# Shaping a nanobody against a Rothia DUF559 domain-containing protein

The target, a DUF559 domain-containing protein from Rothia, or possibly one domain of it: MADLVNPLSESAGESLVVYFLDEFGFPPCQQQVWVEGGGRRYRPDFMWPECMIILEFDGNIKYAGSNREQVFGQQNEREAWLRGRGYNVVRTNWHEVIYRPQLLAEKLKRAFASAGVYL

The starting nanobody: QVQLQESGGGLVQPGGSLRLSCAASGFTIRNRAMRWYRQAPGEEREFVAFILAGGDDTNYADSVKGRFTISRDNGKNTLYLQMNSLKPEDTAVYFCVALISVNSNSWGQGTQVTVSS

This is the structural model for those sequences.
Amino acid sequence: MADLVNPLSESAGESLVVYFLDEFGFPPCQQQVWVEGGGRRYRPDFMWPECMIILEFDGNIKYAGSNREQVFGQQNEREAWLRGRGYNVVRTNWHEVIYRPQLLAEKLKRAFASAGVYL
Amino acid sequence: QVQLQESGGGLVQPGGSLRLSCAASGFTIRNRAMRWYRQAPGEEREFVAFILAGGDDTNYADSVKGRFTISRDNGKNTLYLQMNSLKPEDTAVYFCVALISVNSNSWGQGTQVTVSS
Repeated sequence: MADLVNPLSESAGESLVVYFLDEFGFPPCQQQVWVEGGGRRYRPDFMWPECMIILEFDGNIKYAGSNREQVFGQQNEREAWLRGRGYNVVRTNWHEVIYRPQLLAEKLKRAFASAGVYL
Repeated sequence: QVQLQESGGGLVQPGGSLRLSCAASGFTIRNRAMRWYRQAPGEEREFVAFILAGGDDTNYADSVKGRFTISRDNGKNTLYLQMNSLKPEDTAVYFCVALISVNSNSWGQGTQVTVSS
């Protein structure tokens, strides 16, 4: 298999984010949308394309001890590329969604407010 | 009805400057994210710059950073793009874009910028 991360774990994380967005009253997001440019393309975890907002589920905290710096390096490069395409990128992870959802909600509300959408 | 009208395009020599304007009507640009895009012939539309609703945060495509400045005048309901140190690669139709709702943008008609000796 090409994916070293447990597919059920990633699917559960995505489902948890979707439940969080609905519970806290955020607009429906899109998945499966590609961002393209400069001969590269990338499919963000969640996005609101018209607002230019991307919500990324960070590389797993479970895997931090073995590849944490490598994962963050890849995400920092990807984030910079997305910002160069005009996107506002918000990051989250398992711990935040489960245990600190109000912190995530505040971050995401600030992103929408920056776009002029007041939730 | 919501309208955006760009102006200020034209022919300029390499190294020159232009200032584009985008007059908005039917809505206020105050507290609204505004952007510039451009499209060269045969190319996809390309992000150039945005200014966020608070007016404090801006961002630029790497290809224009340091040369272009996005700004707005809420009193005149007008968005600006100051373009300095222009290069032939900047030749394109430039579009003003406003976020109208969470799922809707409004686009202007575009203004041609041509950088040529």

Residues are numbered sequentially along each chain, not by an antibody scheme. All structures here are predicted, and every binding outcome is computed from them rather than measured.

The site on the target includes helical residues E50, C51, R83 to R85 and F112 to A115, the strand residue M52, and loop residues P27, G86 and G116 to Y118.

All three of the nanobody's binding loops, or CDRs, take part. A33 in CDR1 and A53 in CDR2 make backbone-to-backbone hydrogen bonds with target A115 and S114, respectively. Binder R35 lies against target M52, binder F47 and F50 cover the target's G84 to G86 stretch, and binder N59 hydrogen-bonds to the backbone of target R83. In CDR3, L99 and V102 gather around target C51, while N105 hydrogen-bonds to target E50.

Each variant is made from the working design, the best so far, and compared with it.

## The CDR1 edge and CDR3

What happens when the binder takes N31→G in CDR1 and N103→D in CDR3?

Prediction: Computed binding is unchanged. Before and after, position 31 only grazes target G116 and Y118, and position 103 grazes target E50. Binder V102 gains contact with target F112, to no evident benefit, and the starting design stays.

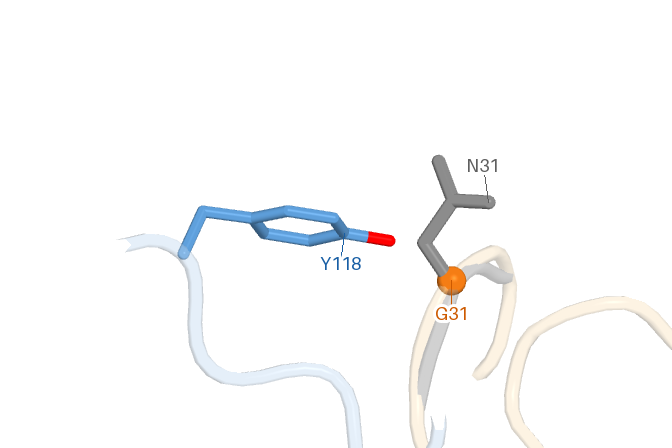
N31→G near target Y118, with the old side chain gray, the new one orange and target residues blue. These views use one predicted model apiece and draw its polar contacts as dashes; the text goes by what most predictions agree on, which may be fewer bonds.

What about lengthening V102 in CDR3, with V102→L?

Prediction: The variant is expected to bind more weakly and is set aside. Leucine keeps valine's contacts with target P27 and C51 and adds F112. These contacts do not explain the loss, but they show that touching more of the target need not help.

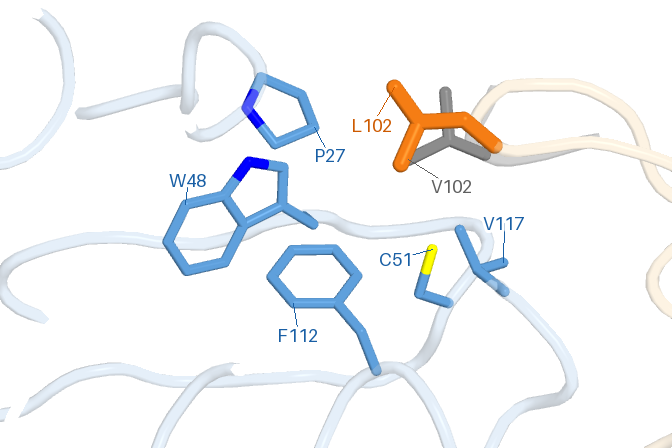
V102→L among target P27, W48, C51, F112 and V117.

## CDR2 and the neighboring loops

How does the binder fare with N59→Y in CDR2 and S104→H in CDR3?

Prediction: Computed binding falls steeply, and the nanobody can no longer be placed reliably on the target. N59 hydrogen-bonds to the backbone of target R83, whereas S104 merely brushes target E50. A bulky tyrosine could disrupt that bond, but either mutation may be responsible.

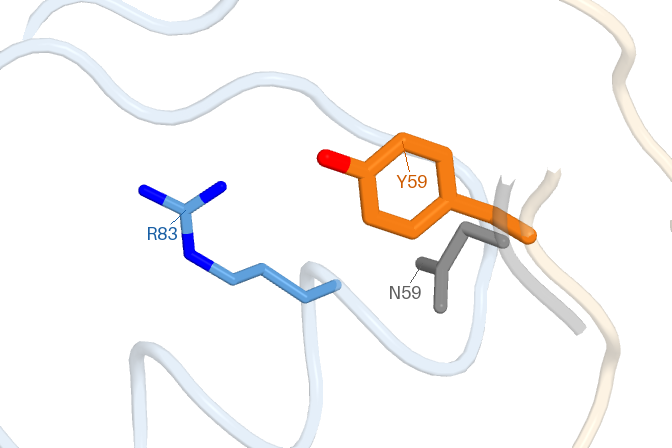
N59→Y beside target R83.

What does trimming CDR2 with L52→A do?

Prediction: This variant is modelled to bind more tightly and becomes the working design. Alanine rests against target S114, as leucine does. Elsewhere, binder F47 stops packing against target G84, and binder A53 against S114. The smaller side chain may let the loop settle more comfortably, though the contacts alone do not show why.

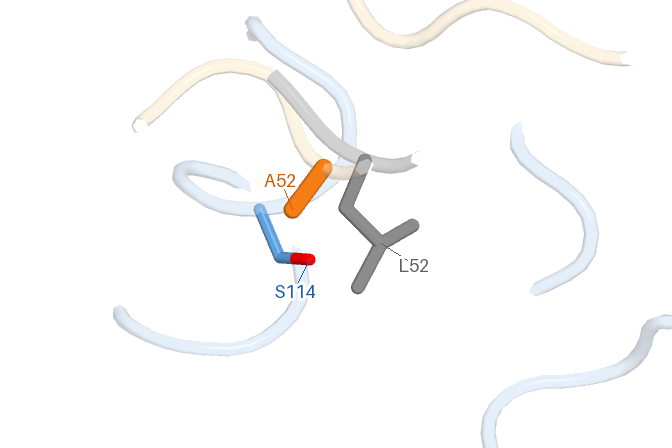
L52→A beside target S114.

What follows from N59→L, which exchanges an amide for a hydrocarbon of similar size?

Prediction: Computed binding goes down, so N59 stays. Leucine leans on target G86, but its side chain cannot hydrogen-bond to the backbone of R83. Nonpolar contact appears to be a poor substitute for that bond.

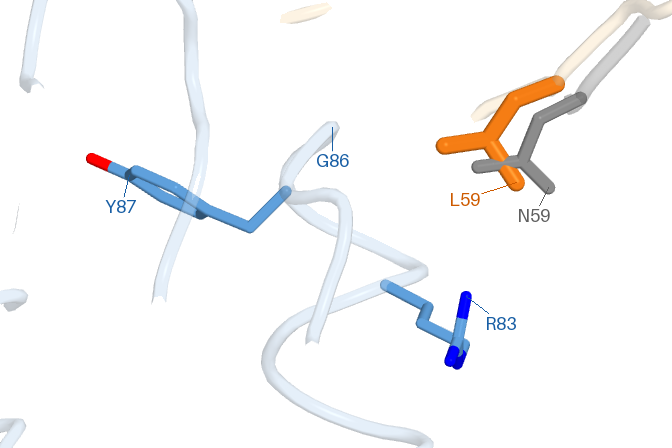
N59→L with target R83, G86 and Y87.

## CDR1 and CDR3 around target C51, M52 and A115

How do two larger side chains, N31→R and V102→F, affect the binder?

Prediction: The pair is expected to be neutral and is not kept. Arginine, like asparagine, only skims target G116 and Y118. Phenylalanine holds on to target P27 and exchanges C51 for P28 and V117, perhaps an even trade of nonpolar surfaces.

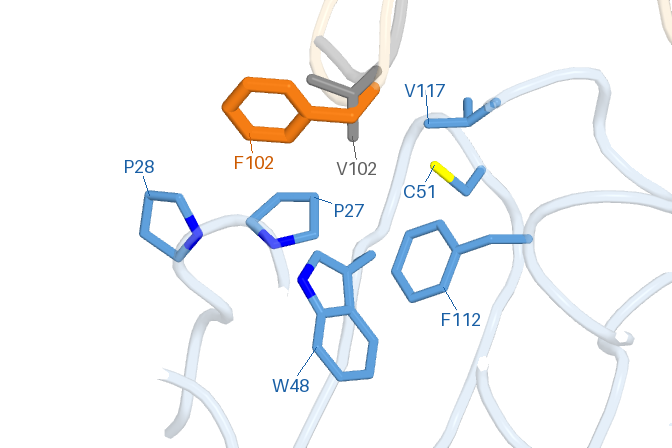
V102→F among target P27, P28, W48, C51, F112 and V117.

And if aromatic rings enter both loops, through R32→Y and L99→W?

Prediction: Modelled binding is greatly reduced, with no dependable bound arrangement. In the working design, R32 has no lasting target contact, while L99 nestles against target E50, C51 and A115. Tryptophan may be too large there, although its effect cannot be separated from that of R32→Y.

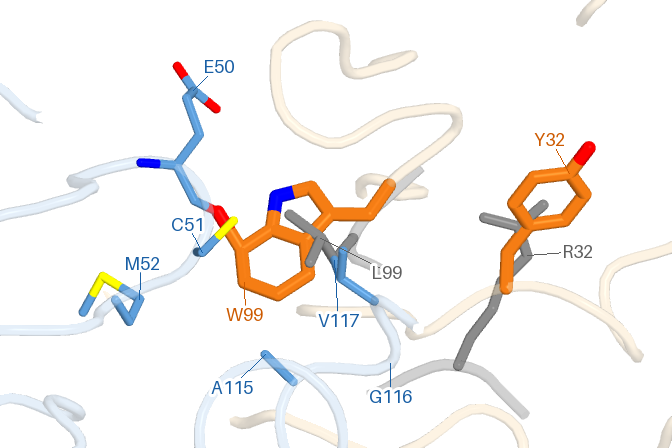
L99→W and R32→Y with target E50, C51, M52, A115, G116 and V117.

What comes of shortening a CDR1 side chain with R35→S?

Prediction: This single mutation is computed to be strongly deleterious, leaving the binder's placement uncertain. Arginine lies against target M52, and its long side chain offers packing surface as well as charge. Serine probably cannot reach far enough to replace it.

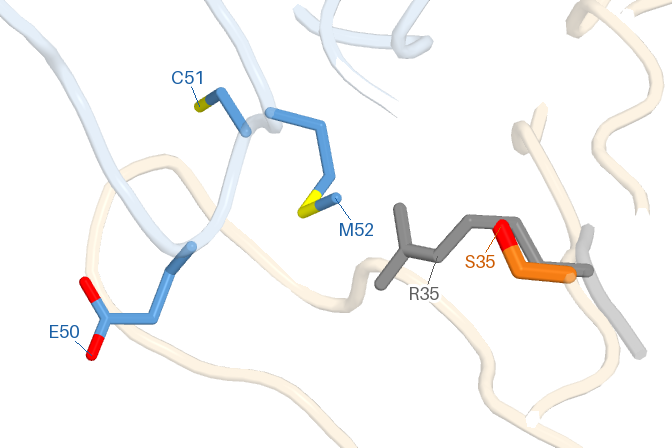
R35→S near target E50, C51 and M52.

Does a branched, nonpolar side chain, N31→V, make a difference?

Prediction: Computed binding stays level, and the working design stands. Valine retains a faint contact with target G116 and loses the one with Y118, consistent with a position on the rim of the interface.

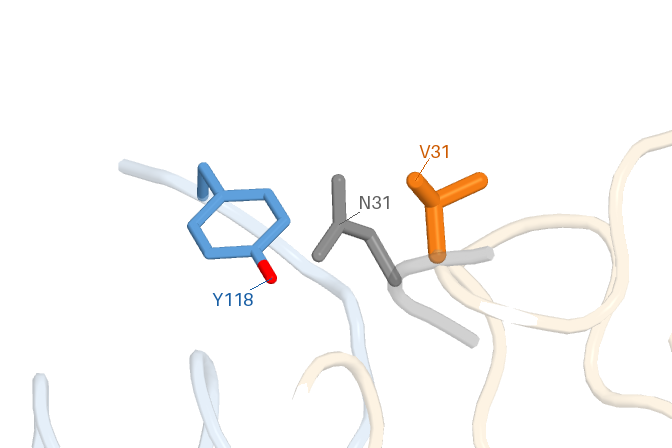
N31→V near target Y118.

What about two serines in CDR1, N31→S and A33→S?

Prediction: Computed binding goes up, and both join L52→A in the working design. S31 still only grazes target G116 and Y118. S33 preserves alanine's packing and backbone bond with target A115, and its hydroxyl adds a hydrogen bond to that residue's backbone. This is a plausible source of the gain, though neither mutation is tested alone.

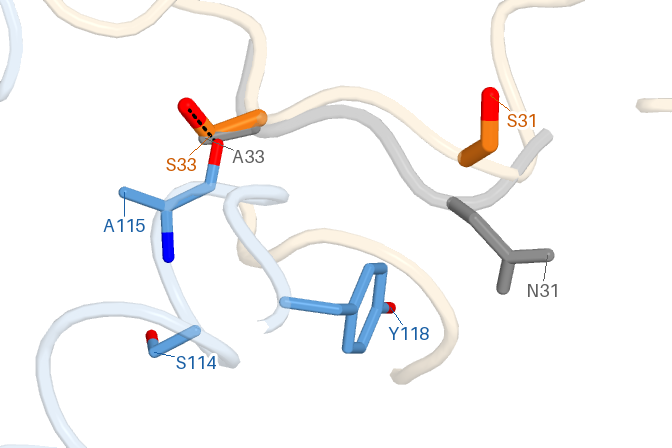
A33→S and N31→S with target S114, A115 and Y118.

How does CDR3 respond to the more flexible side chain of L99→M?

Prediction: Weaker binding is expected, so leucine remains. Methionine keeps target C51 and A115, gives up E50 and reaches G116 and V117. Leucine's compact, branched shape may simply fit this spot better.

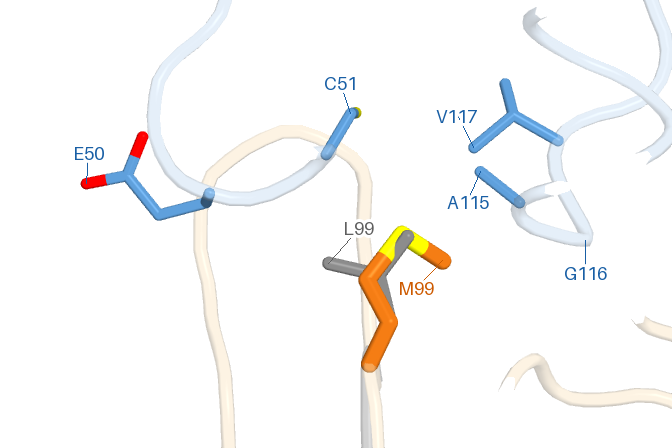
L99→M among target E50, C51, A115, G116 and V117.

And methionine in CDR1, with S31→M?

Prediction: Modelled binding is unchanged, and S31 stays. Where serine brushes target G116 and Y118, methionine settles against Y118. Methionine often pairs well with aromatic rings, but this peripheral contact seems to add little.

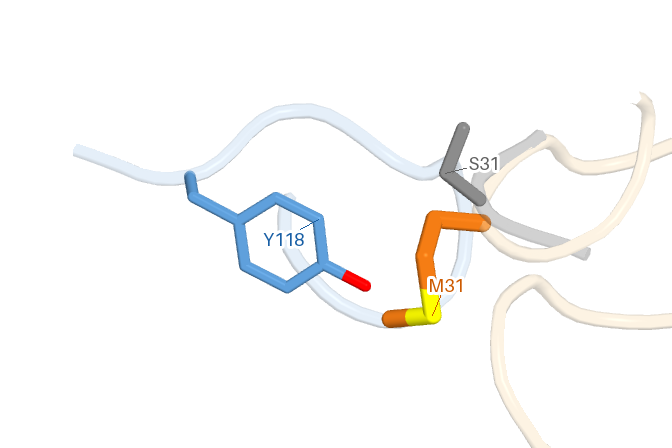
S31→M beside target Y118.

What happens when R32→T accompanies L99→M?

Prediction: Computed binding drops sharply. Threonine loses arginine's light touch on target A115, while methionine here meets target E50, C51 and A115, just as leucine does. Since L99→M alone costs less, R32→T appears to add harm in this pairing, perhaps by altering the shape of CDR1.

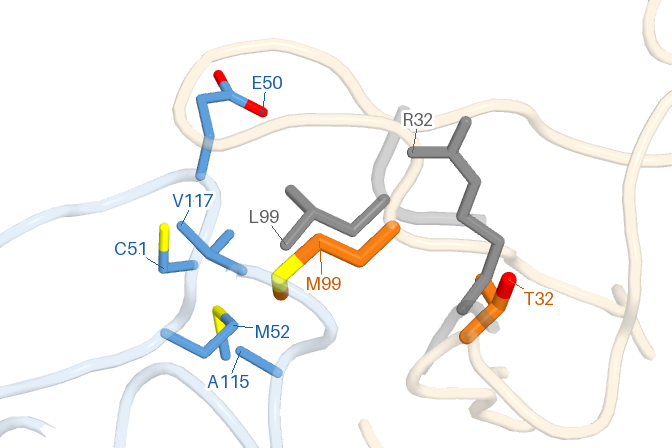
L99→M and R32→T with target E50, C51, M52, A115 and V117.

What if the hydroxyl at position 33 sits on a ring, as in S33→Y?

Prediction: The mutation is expected to be deleterious. Tyrosine lies against target M52 and A115, but serine's hydrogen bonds to A115 disappear, including the backbone pairing. Binder A52 also loses target S114, suggesting that the ring pushes this part of the binder away.

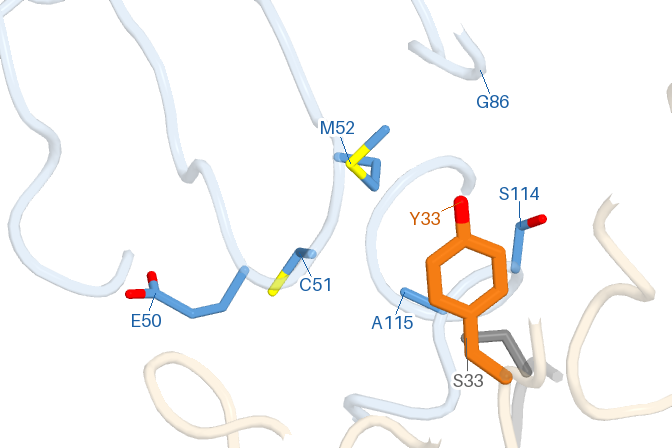
S33→Y among target E50, C51, M52, G86, S114 and A115.

## Across the three loops

How do S31→T in CDR1 and F50→H in CDR2 fare together?

Prediction: Modelled binding is reduced. Threonine skims target G116 but no longer Y118. F50, which in the working design only brushes target S114, gives way to a histidine with no stable contact. Binder S33 also loses its hydrogen bonds to target A115, so the harm may be indirect, and it could stem from either mutation.

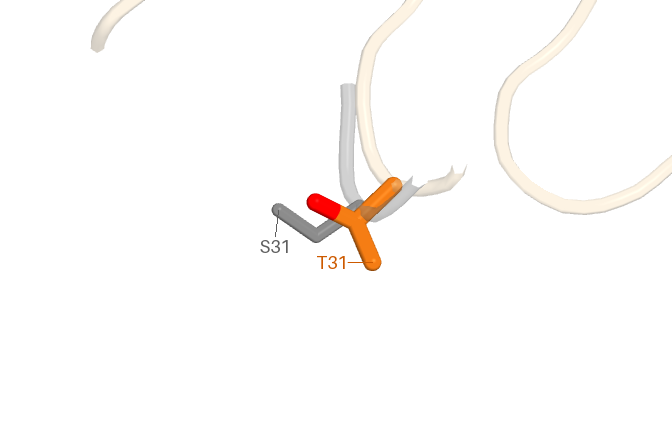
S31→T, with no target residue close enough to be drawn.

What results from shrinking one side chain and enlarging another, with N59→S and L99→F?

Prediction: The variant is expected to bind far more weakly. Serine loses asparagine's bond to the backbone of target R83. Phenylalanine keeps target E50, C51 and A115 and adds V117. The missing bond, the bulkier ring or both could account for the drop.

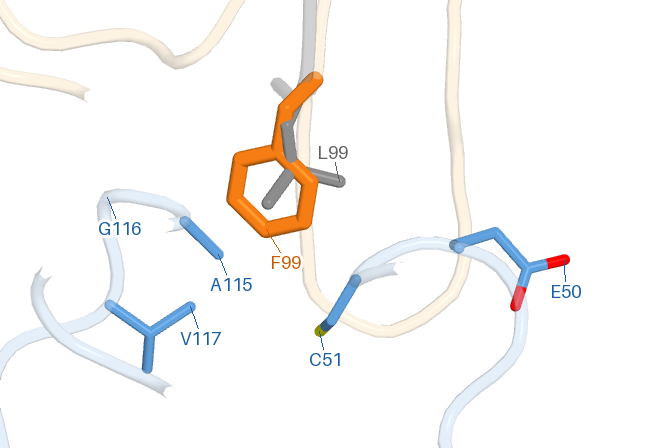
L99→F among target E50, C51, A115, G116 and V117.

Does a positive charge, introduced by S31→R, change anything?

Prediction: The mutation is computed to be neutral and is not carried forward. Despite its length, arginine makes the same glancing contacts with target G116 and Y118 as serine.

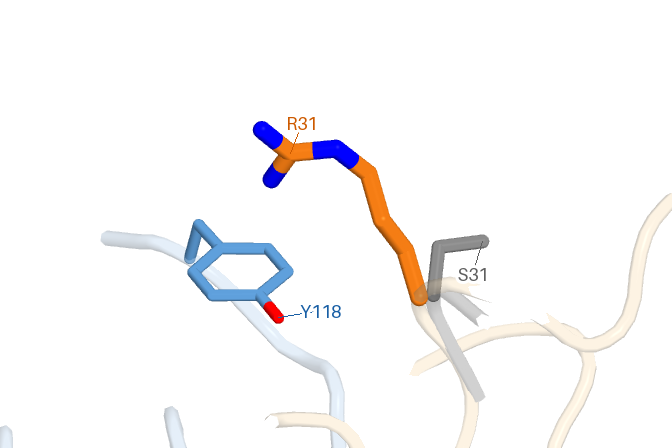
S31→R near target Y118.

What does V102→L do now that the working design carries S31, S33 and A52?

Prediction: Computed binding is about the same, and valine stays. Leucine again adds target F112 to P27 and C51. The same mutation is predicted to be deleterious in the starting design, a difference these contacts do not explain.

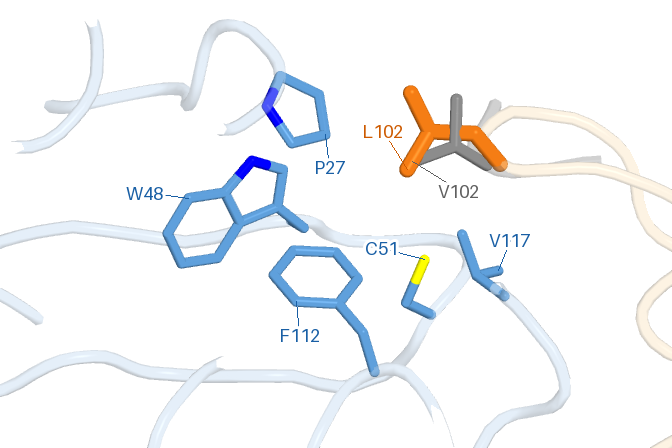
V102→L with target P27, W48, C51, F112 and V117.

What happens with two rings in CDR3, L99→Y and N103→H?

Prediction: Modelled binding is much reduced, and no trustworthy complex emerges. L99 fits against target E50, C51 and A115, while N103 only grazes E50. Crowding at position 99 would agree with the other aromatic variants there, but histidine may contribute too.

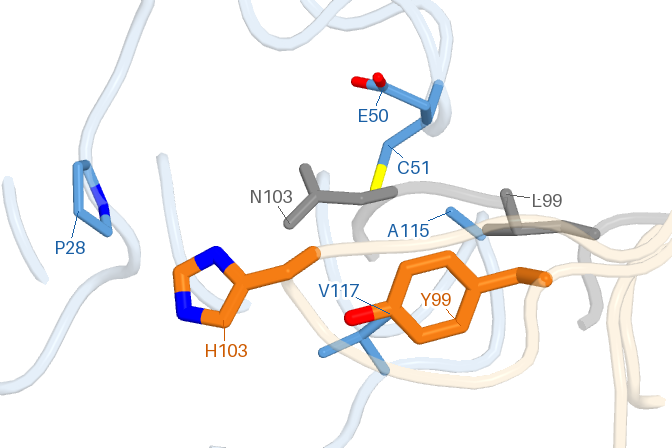
L99→Y and N103→H with target P28, E50, C51, A115 and V117.

## The whole interface

The best design carries N31→S, A33→S and L52→A. It is predicted to bind much more tightly than the starting nanobody, and its interface is modelled with confidence.

Its sequence: QVQLQESGGGLVQPGGSLRLSCAASGFTIRSRSMRWYRQAPGEEREFVAFIAAGGDDTNYADSVKGRFTISRDNGKNTLYLQMNSLKPEDTAVYFCVALISVNSNSWGQGTQVTVSS

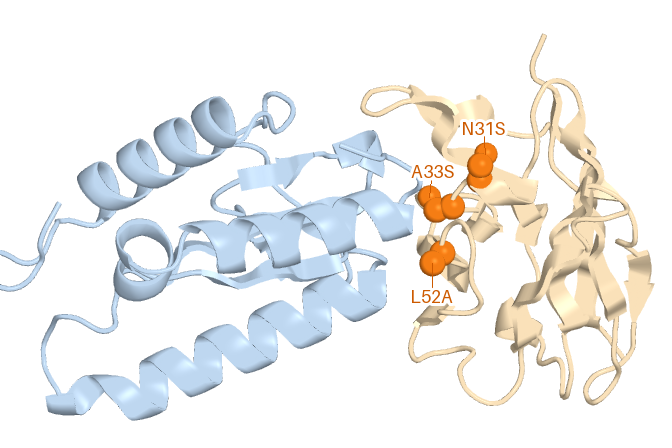
The final complex, with the target pale blue, the binder pale orange and the side chains that differ from the start as orange spheres.

What, then, does this target want from a binder? The predictions favor close approach to its exposed backbone. Binder S33 and A53 hydrogen-bond to the backbone of target A115 and S114, while binder N59 and N105 do the same at target R83 and E50. Small side chains suit the region facing S114 and A115, with serine at binder position 33 and alanine at 52. At 59, asparagine fares better than every variant that replaces it.

Packing surrounds these bonds. The predictions favor the long R35 against target M52 and the branched L99 against target E50, C51 and A115. Binder F47 covers target R85 and G86, though it is never varied, and neither are A53 and N105. Valine suffices at 102, against target P27 and C51, and position 31 accepts many kinds of side chain.

The predictions argue against shortening R35 to serine, or placing tyrosine at 33 or methionine at 99. Aromatic rings at 99 and replacements of R32 or F50 also call for caution, though that evidence comes from paired mutations. Overall, the models favor preserving the hydrogen bonds to the target's backbone over reaching for more surface with larger side chains.